Student: The target is an Imm63 family immunity protein from Clostridium, or possibly one domain of it. Its sequence is MKIYNIDEIYTEVISLLRMTKIFDLDEHTKIVSNTIYSTMHYDMNPYLVVENEYILRVNERGNIIIEYRTKDIDEALYWILSEISWNISCKVINGDNDWKIQNSNRKTLVEKLFKDICYKYYDWYKRDRNIFNFNNSDFYNS

The starting binder is an antibody Fv, numbered sequentially along each chain: VH: QVQLVQSGSEVKKPGASVTVSCKASGYDLLSLAIHWVRQAPGQGLEWIGWINPRVGKTNYGQKFEDRVSMTRETSISTAYMELRSLRSDDTAVYYCLTIIFEEDYTLDYWGQGTLVTVSS VL: DIQMTQSPSTLSASVGDRVTITCRASQTISSYLAWYQQKPGKAPNILIYKASNLENGVPARFSGGGSGTEFTLTISGLQPDDFATYYCQQNKQQELTFGQGTKVEIK

Where does it sit?

Tutor: On a mostly helical surface, running from target Tyr4 past Glu12, Ser15, Arg18 and Met19 to Asp26. All structures and binding changes here are computed, not measured.

Student: Take heavy serine 31 to threonine, heavy glutamate 103 to aspartate and light tyrosine 32 to phenylalanine. The originals touch target Glu12, Ser33 and Tyr37, and Leu25, respectively. How does that look for binding?

Tutor: Poor; predicted binding deteriorates. The variant has no reliable pose, so contacts can't explain why. The start remains the current lead.

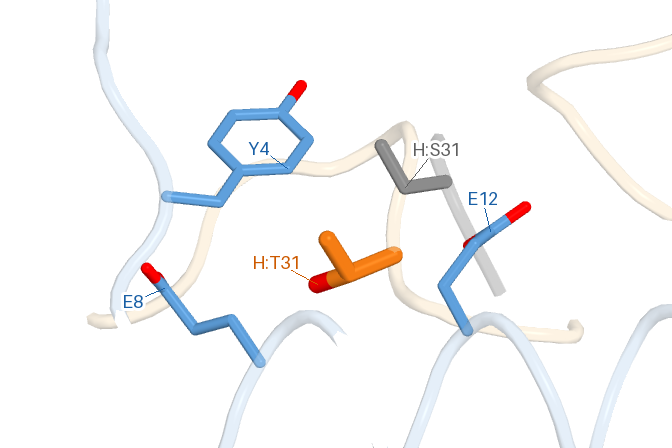
Heavy serine 31 to threonine near target Tyr4, Glu8 and Glu12, with the old side chain gray, the new one orange and target residues blue. Throughout, dashed lines are the polar contacts of just the one model drawn; the description keeps to bonds found in a majority of the models.

Student: Heavy Glu103 lies against target Ser33 and Tyr37, while light Lys92 pairs with Asp24 and bonds to Arg18 through its backbone. Is binding preserved, improved or reduced following heavy glutamate 103 to leucine with light lysine 92 to threonine?

Tutor: Greatly reduced, in the prediction, and the placement is uncertain. Threonine can't form lysine's salt bridge, which may contribute.

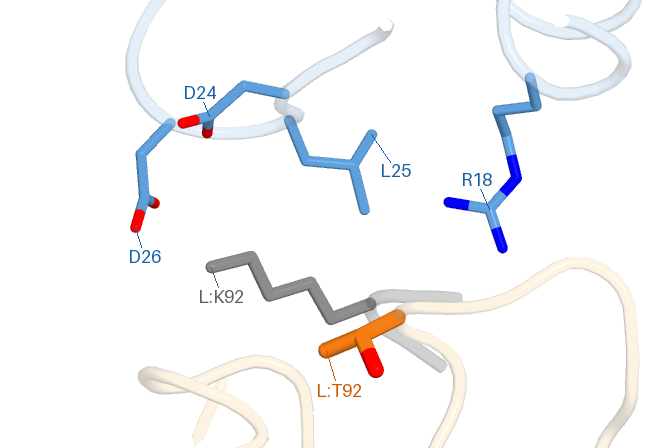
Light lysine 92 to threonine near target Arg18, Asp24, Leu25 and Asp26.

Student: On the heavy chain, take tyrosine 27 to serine, valine 55 to isoleucine and lysine 57 to arginine. Tyr27 grazes target Glu8 and Thr11, Val55 touches Met19 and Cys118, and Lys57 meets Met19 and the Asp116 backbone. Would I regret ordering it?

Tutor: Probably; expected binding gets much worse. No dependable pose emerges, and I can't single out an edit.

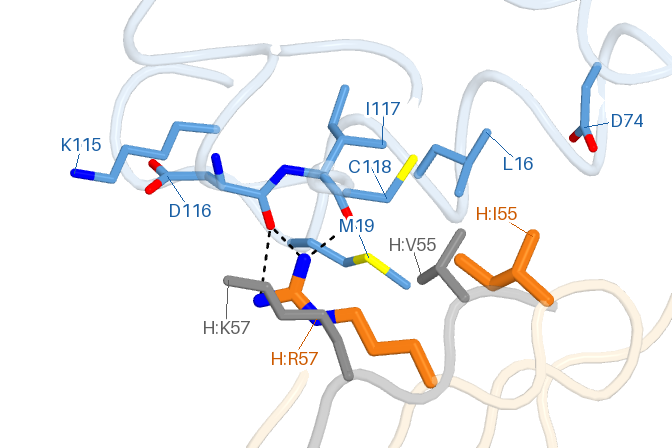
Heavy lysine 57 to arginine and valine 55 to isoleucine near target Met19, Asp116 and Cys118.

Student: How about heavy glutamate 102 to leucine, light asparagine 91 to tyrosine and light glutamine 94 to leucine? Glu102 brushes target Tyr10 and Thr11, Asn91's backbone bonds to Arg18, and Gln94 rests on Arg18.

Tutor: Promising: modelled binding improves, and this becomes the current lead. Light Tyr91 and Leu94 keep the Arg18 contacts, heavy Leu102 also brushes target Asp7, and heavy Phe101 gains a backbone bond to Thr11. Removing a negative charge near Asp7 may help, as may leucine against arginine's hydrocarbon stem, but credit stays with the set.

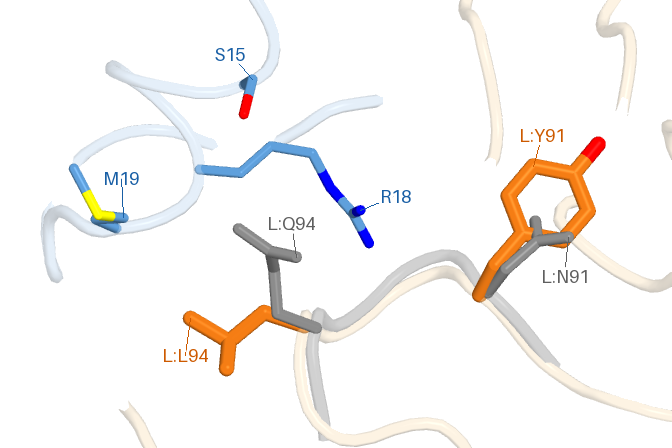
Light glutamine 94 to leucine and asparagine 91 to tyrosine near target Ser15, Arg18 and Met19.

Student: Heavy Ala33 hardly reaches target Ser15. What happens to binding following alanine 33 to isoleucine?

Tutor: It's predicted to improve greatly, so the current lead takes this edit. Ile33 packs against Ser15, probably filling space that alanine leaves empty. Heavy Glu103 loses contact with target Ser33, apparently at little cost.

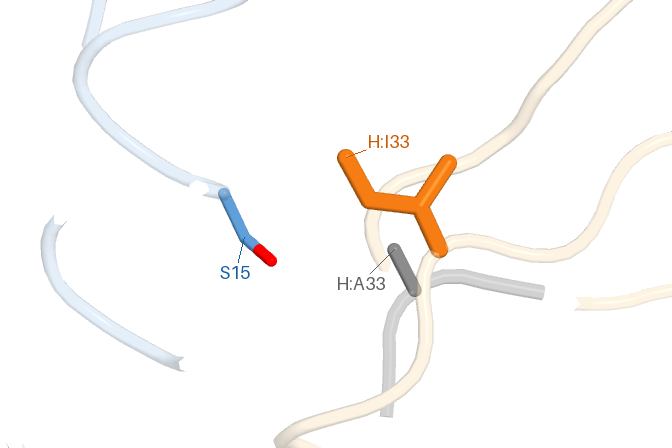
Heavy alanine 33 to isoleucine beside target Ser15.

Student: Light Gln93 bonds to target Arg18 through its backbone. Is glutamine 93 to aspartate something I'd regret ordering?

Tutor: Not really; computed binding is about unchanged, and the current lead stays. Asp93 makes the same backbone bond, so the side chain seems to matter little, even with a negative charge near arginine.

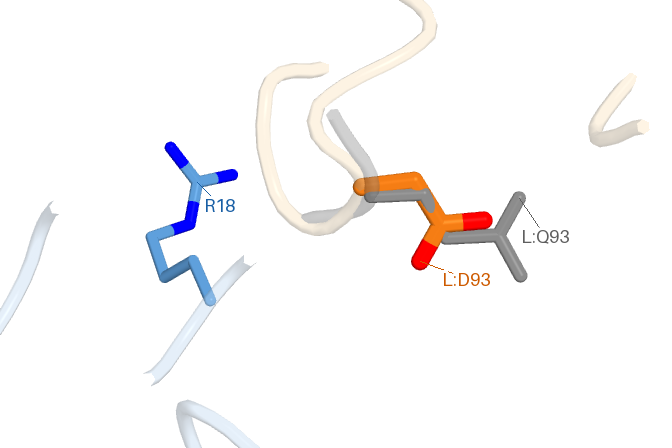
Light glutamine 93 to aspartate beside target Arg18.

Student: On the light chain, Ser30 hydrogen-bonds to target Asp26, and Leu94 lies against Arg18 and Met19. How does serine 30 to threonine with leucine 94 to phenylalanine look?

Tutor: Very poor; predicted binding falls sharply. Both edits add bulk, so crowding is conceivable, but there's no trustworthy pose to check.

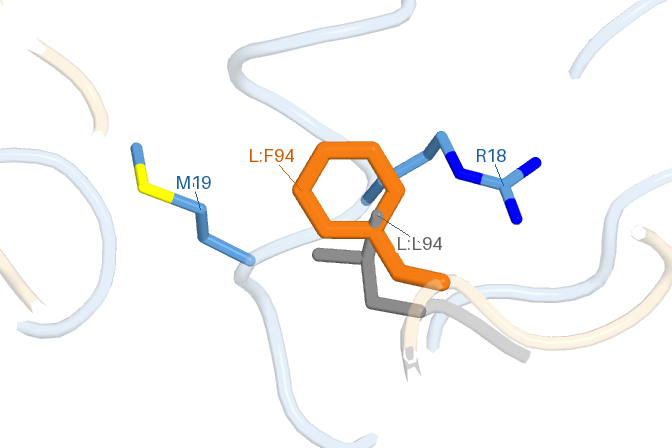
Light leucine 94 to phenylalanine near target Arg18 and Met19.

Student: Take heavy serine 31 to valine, heavy lysine 57 to methionine and light lysine 92 to phenylalanine. Ser31 bonds to target Glu12, Lys57 to the Lys115 and Asp116 backbones, and Lys92 to Arg18 and Asp24. Is binding preserved, improved or reduced?

Tutor: Reduced, by prediction. Val31 packs against target Tyr4, Glu8 and Glu12, Met57 against Met19, and Phe92 against Leu25 and Asp26. Only the backbone bond to Arg18 survives among the bonds you name, and heavy Arg54 loses Tyr4 while gaining Asp74. Nonpolar packing seems a poor trade for those polar bonds.

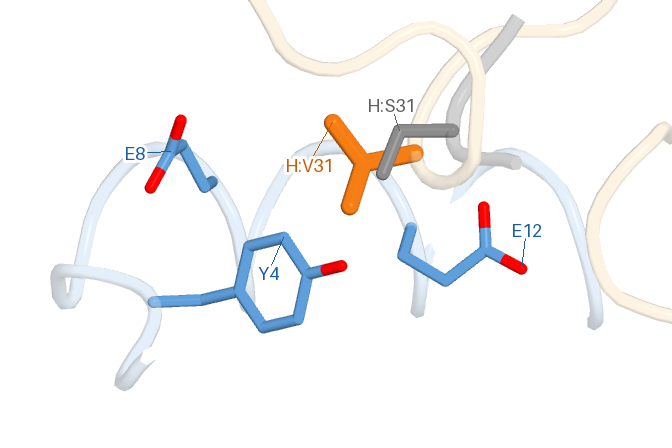
Heavy serine 31 to valine near target Tyr4, Glu8 and Glu12.

Student: Would I regret heavy asparagine 52 to tyrosine, heavy lysine 57 to tryptophan and light leucine 94 to glutamine? Asn52 touches target Met19, Lys57 holds the Lys115 and Asp116 backbones, and Leu94 covers Arg18 and Met19.

Tutor: Probably; expected binding is far worse, with the placement unresolved. Large rings may not fit around Met19, but that's a guess.

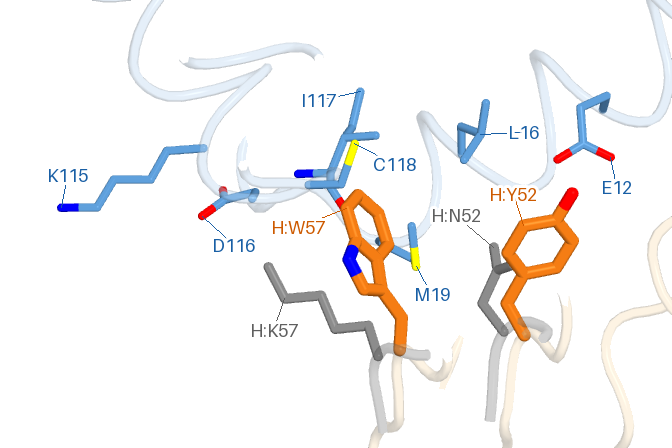
Heavy lysine 57 to tryptophan and asparagine 52 to tyrosine, laid onto the earlier design's pose, near target Leu16, Met19 and Asp116.

Student: Heavy Asp28 bonds to target Tyr4, and heavy Glu103 touches Tyr37. How does aspartate 28 to proline with glutamate 103 to proline look?

Tutor: Promising: modelled binding improves, and both edits enter the current lead. Pro28 packs against target Lys2, Tyr4 and Glu8, and Pro103 against Tyr10 and Tyr37. Heavy Tyr27 now bonds to Thr11 and the Asp7 backbone and rests on Glu8. Proline sits well against aromatic rings and may steady the loops, while shedding acids could suit this acidic patch. Neither edit is isolated.

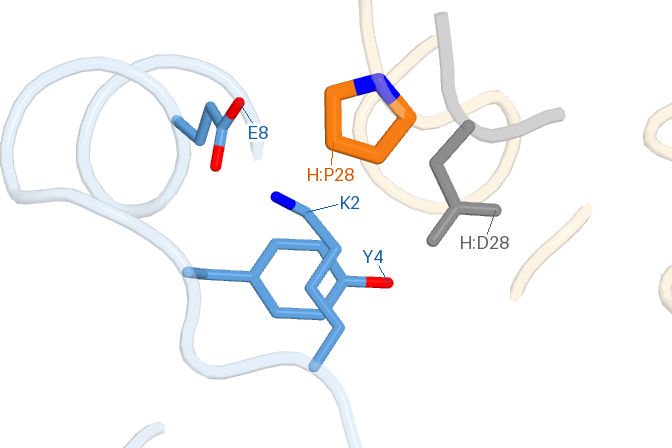
Heavy aspartate 28 to proline near target Lys2, Tyr4 and Glu8.

Student: Heavy Ile33 contacts target Ser15, and light Lys92 now pairs with Asp24 and Asp26, besides its Arg18 bond. Where does binding go following isoleucine 33 to tyrosine with lysine 92 to tryptophan?

Tutor: Far down, in the prediction. Tyr33 adds a bond to the Ser15 backbone, and Trp92 keeps Arg18 and lies against Leu25 and Asp26. But the salt bridges vanish, and heavy Tyr27 and Ser31 lose their bonds to target Asp7 and Glu8. Lost charge pairing or a ring displacing the heavy loop could be responsible.

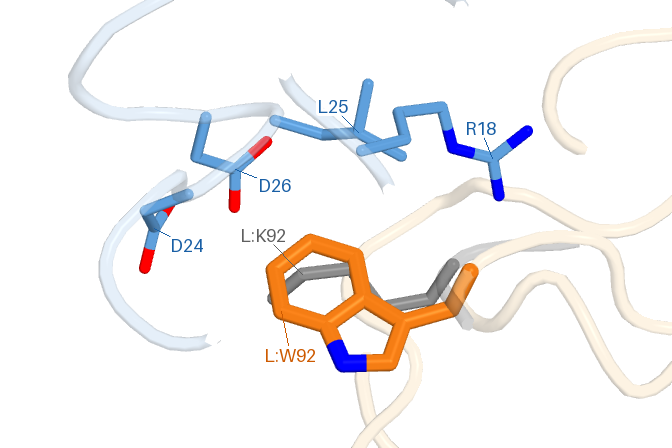
Light lysine 92 to tryptophan near target Arg18, Asp24, Leu25 and Asp26.

Student: With light Lys92 holding target Arg18, Asp24 and Asp26, would I regret lysine 92 to arginine alone?

Tutor: Not really; predicted binding is about the same, so the current lead keeps lysine. Arg92 retains the salt bridges and backbone bond, suggesting that either positive side chain serves.

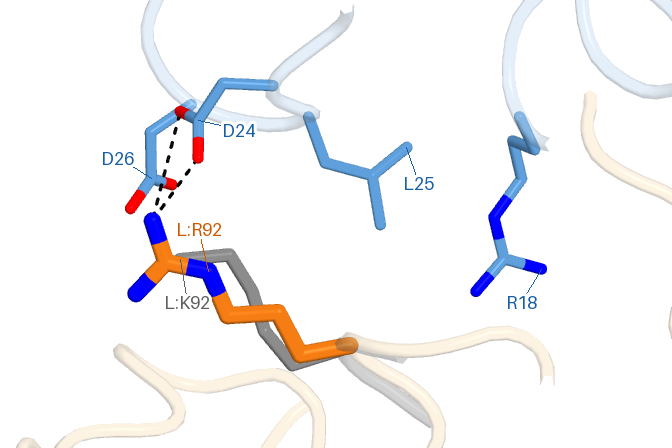
Light lysine 92 to arginine near target Arg18, Asp24, Leu25 and Asp26.

Student: Heavy Phe101 nestles against target Ile14, Arg18 and Leu25, and heavy Pro103 against Tyr10 and Tyr37. How does phenylalanine 101 to tyrosine with proline 103 to leucine look?

Tutor: Very poor; computed binding deteriorates badly. Tyr101 gains a bond to Arg18 but loses Leu25, while Leu103 keeps proline's partners. Heavy Tyr27 and Pro28 also slip off target Glu8. The hydroxyl may suit that greasy spot badly, or the loop may need proline's rigidity.

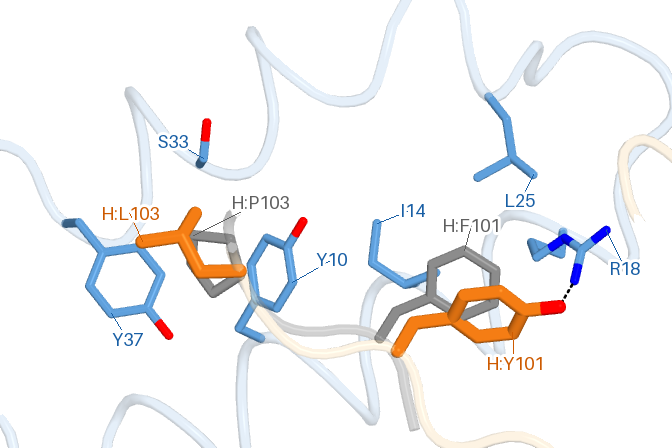
Heavy phenylalanine 101 to tyrosine and proline 103 to leucine near target Tyr10, Ile14, Arg18, Leu25 and Tyr37.

Student: Heavy Tyr27 bonds to target Thr11 and the Asp7 backbone and rests on Glu8. Is binding preserved, improved or reduced following tyrosine 27 to arginine?

Tutor: Reduced, as modelled. Arg27 only skims Glu8 and Thr11, heavy Pro28 loses Tyr4 and Glu8, and heavy Ser31 loses its Glu8 bond. Despite the nearby acids, positive charge apparently can't replace tyrosine's ring and hydroxyl.

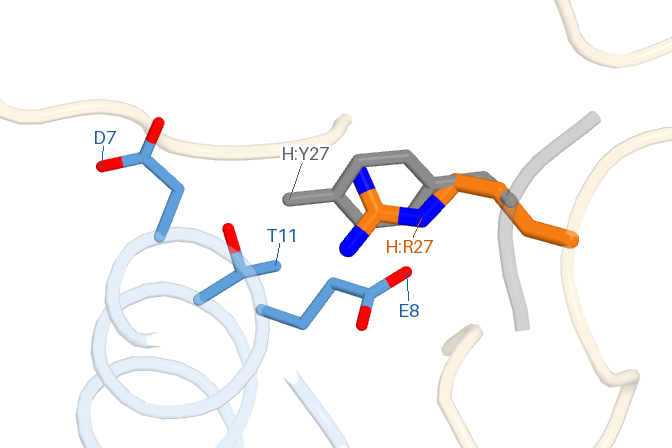
Heavy tyrosine 27 to arginine near target Asp7, Glu8 and Thr11.

Student: Which design comes out best overall?

Tutor: The one carrying heavy Pro28, Ile33, Leu102 and Pro103 with light Tyr91 and Leu94. It has a confident modelled interface and is predicted to bind far better than the start. Its sequence is VH: QVQLVQSGSEVKKPGASVTVSCKASGYPLLSLIIHWVRQAPGQGLEWIGWINPRVGKTNYGQKFEDRVSMTRETSISTAYMELRSLRSDDTAVYYCLTIIFLPDYTLDYWGQGTLVTVSS VL: DIQMTQSPSTLSASVGDRVTITCRASQTISSYLAWYQQKPGKAPNILIYKASNLENGVPARFSGGGSGTEFTLTISGLQPDDFATYYCQQYKQLELTFGQGTKVEIK

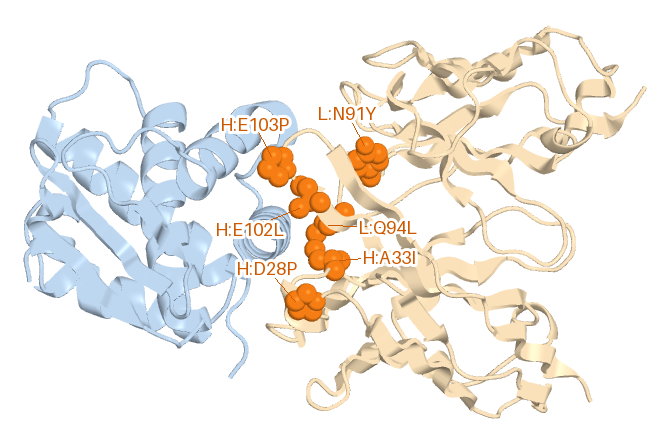
The final complex, with the target pale blue, the binder pale orange and side chains that differ from the start as orange spheres.

Student: So what does this target want from a binder?

Tutor: The predictions favor close nonpolar packing among well-placed polar bonds. The clearest gain is isoleucine at heavy 33 against target Ser15. Tyrosine at heavy 27 serves Asp7, Glu8 and Thr11, and phenylalanine at heavy 101 fits Ile14, Arg18 and Leu25. Prolines at heavy 28 and 103 meet target tyrosines and are favored as a pair, while heavy Leu102, light Tyr91 and light Leu94 are favored as a group.

On the polar side, light 92 suits lysine or arginine facing target Asp24 and Asp26, and the light backbone from 91 to 93 holds Arg18. Heavy Ser31 and Arg54 engage Glu12, heavy Lys57 reaches the Asp116 backbone, and heavy Trp50, Asn52 and Val55 surround Met19.

The predictions disfavor arginine at heavy 27. More tentatively, since these edits come only in combinations, they argue against uncharged residues at light 92, replacing heavy Ser31 or Lys57, tyrosine at heavy 33, 52 or 101, and phenylalanine at light 94.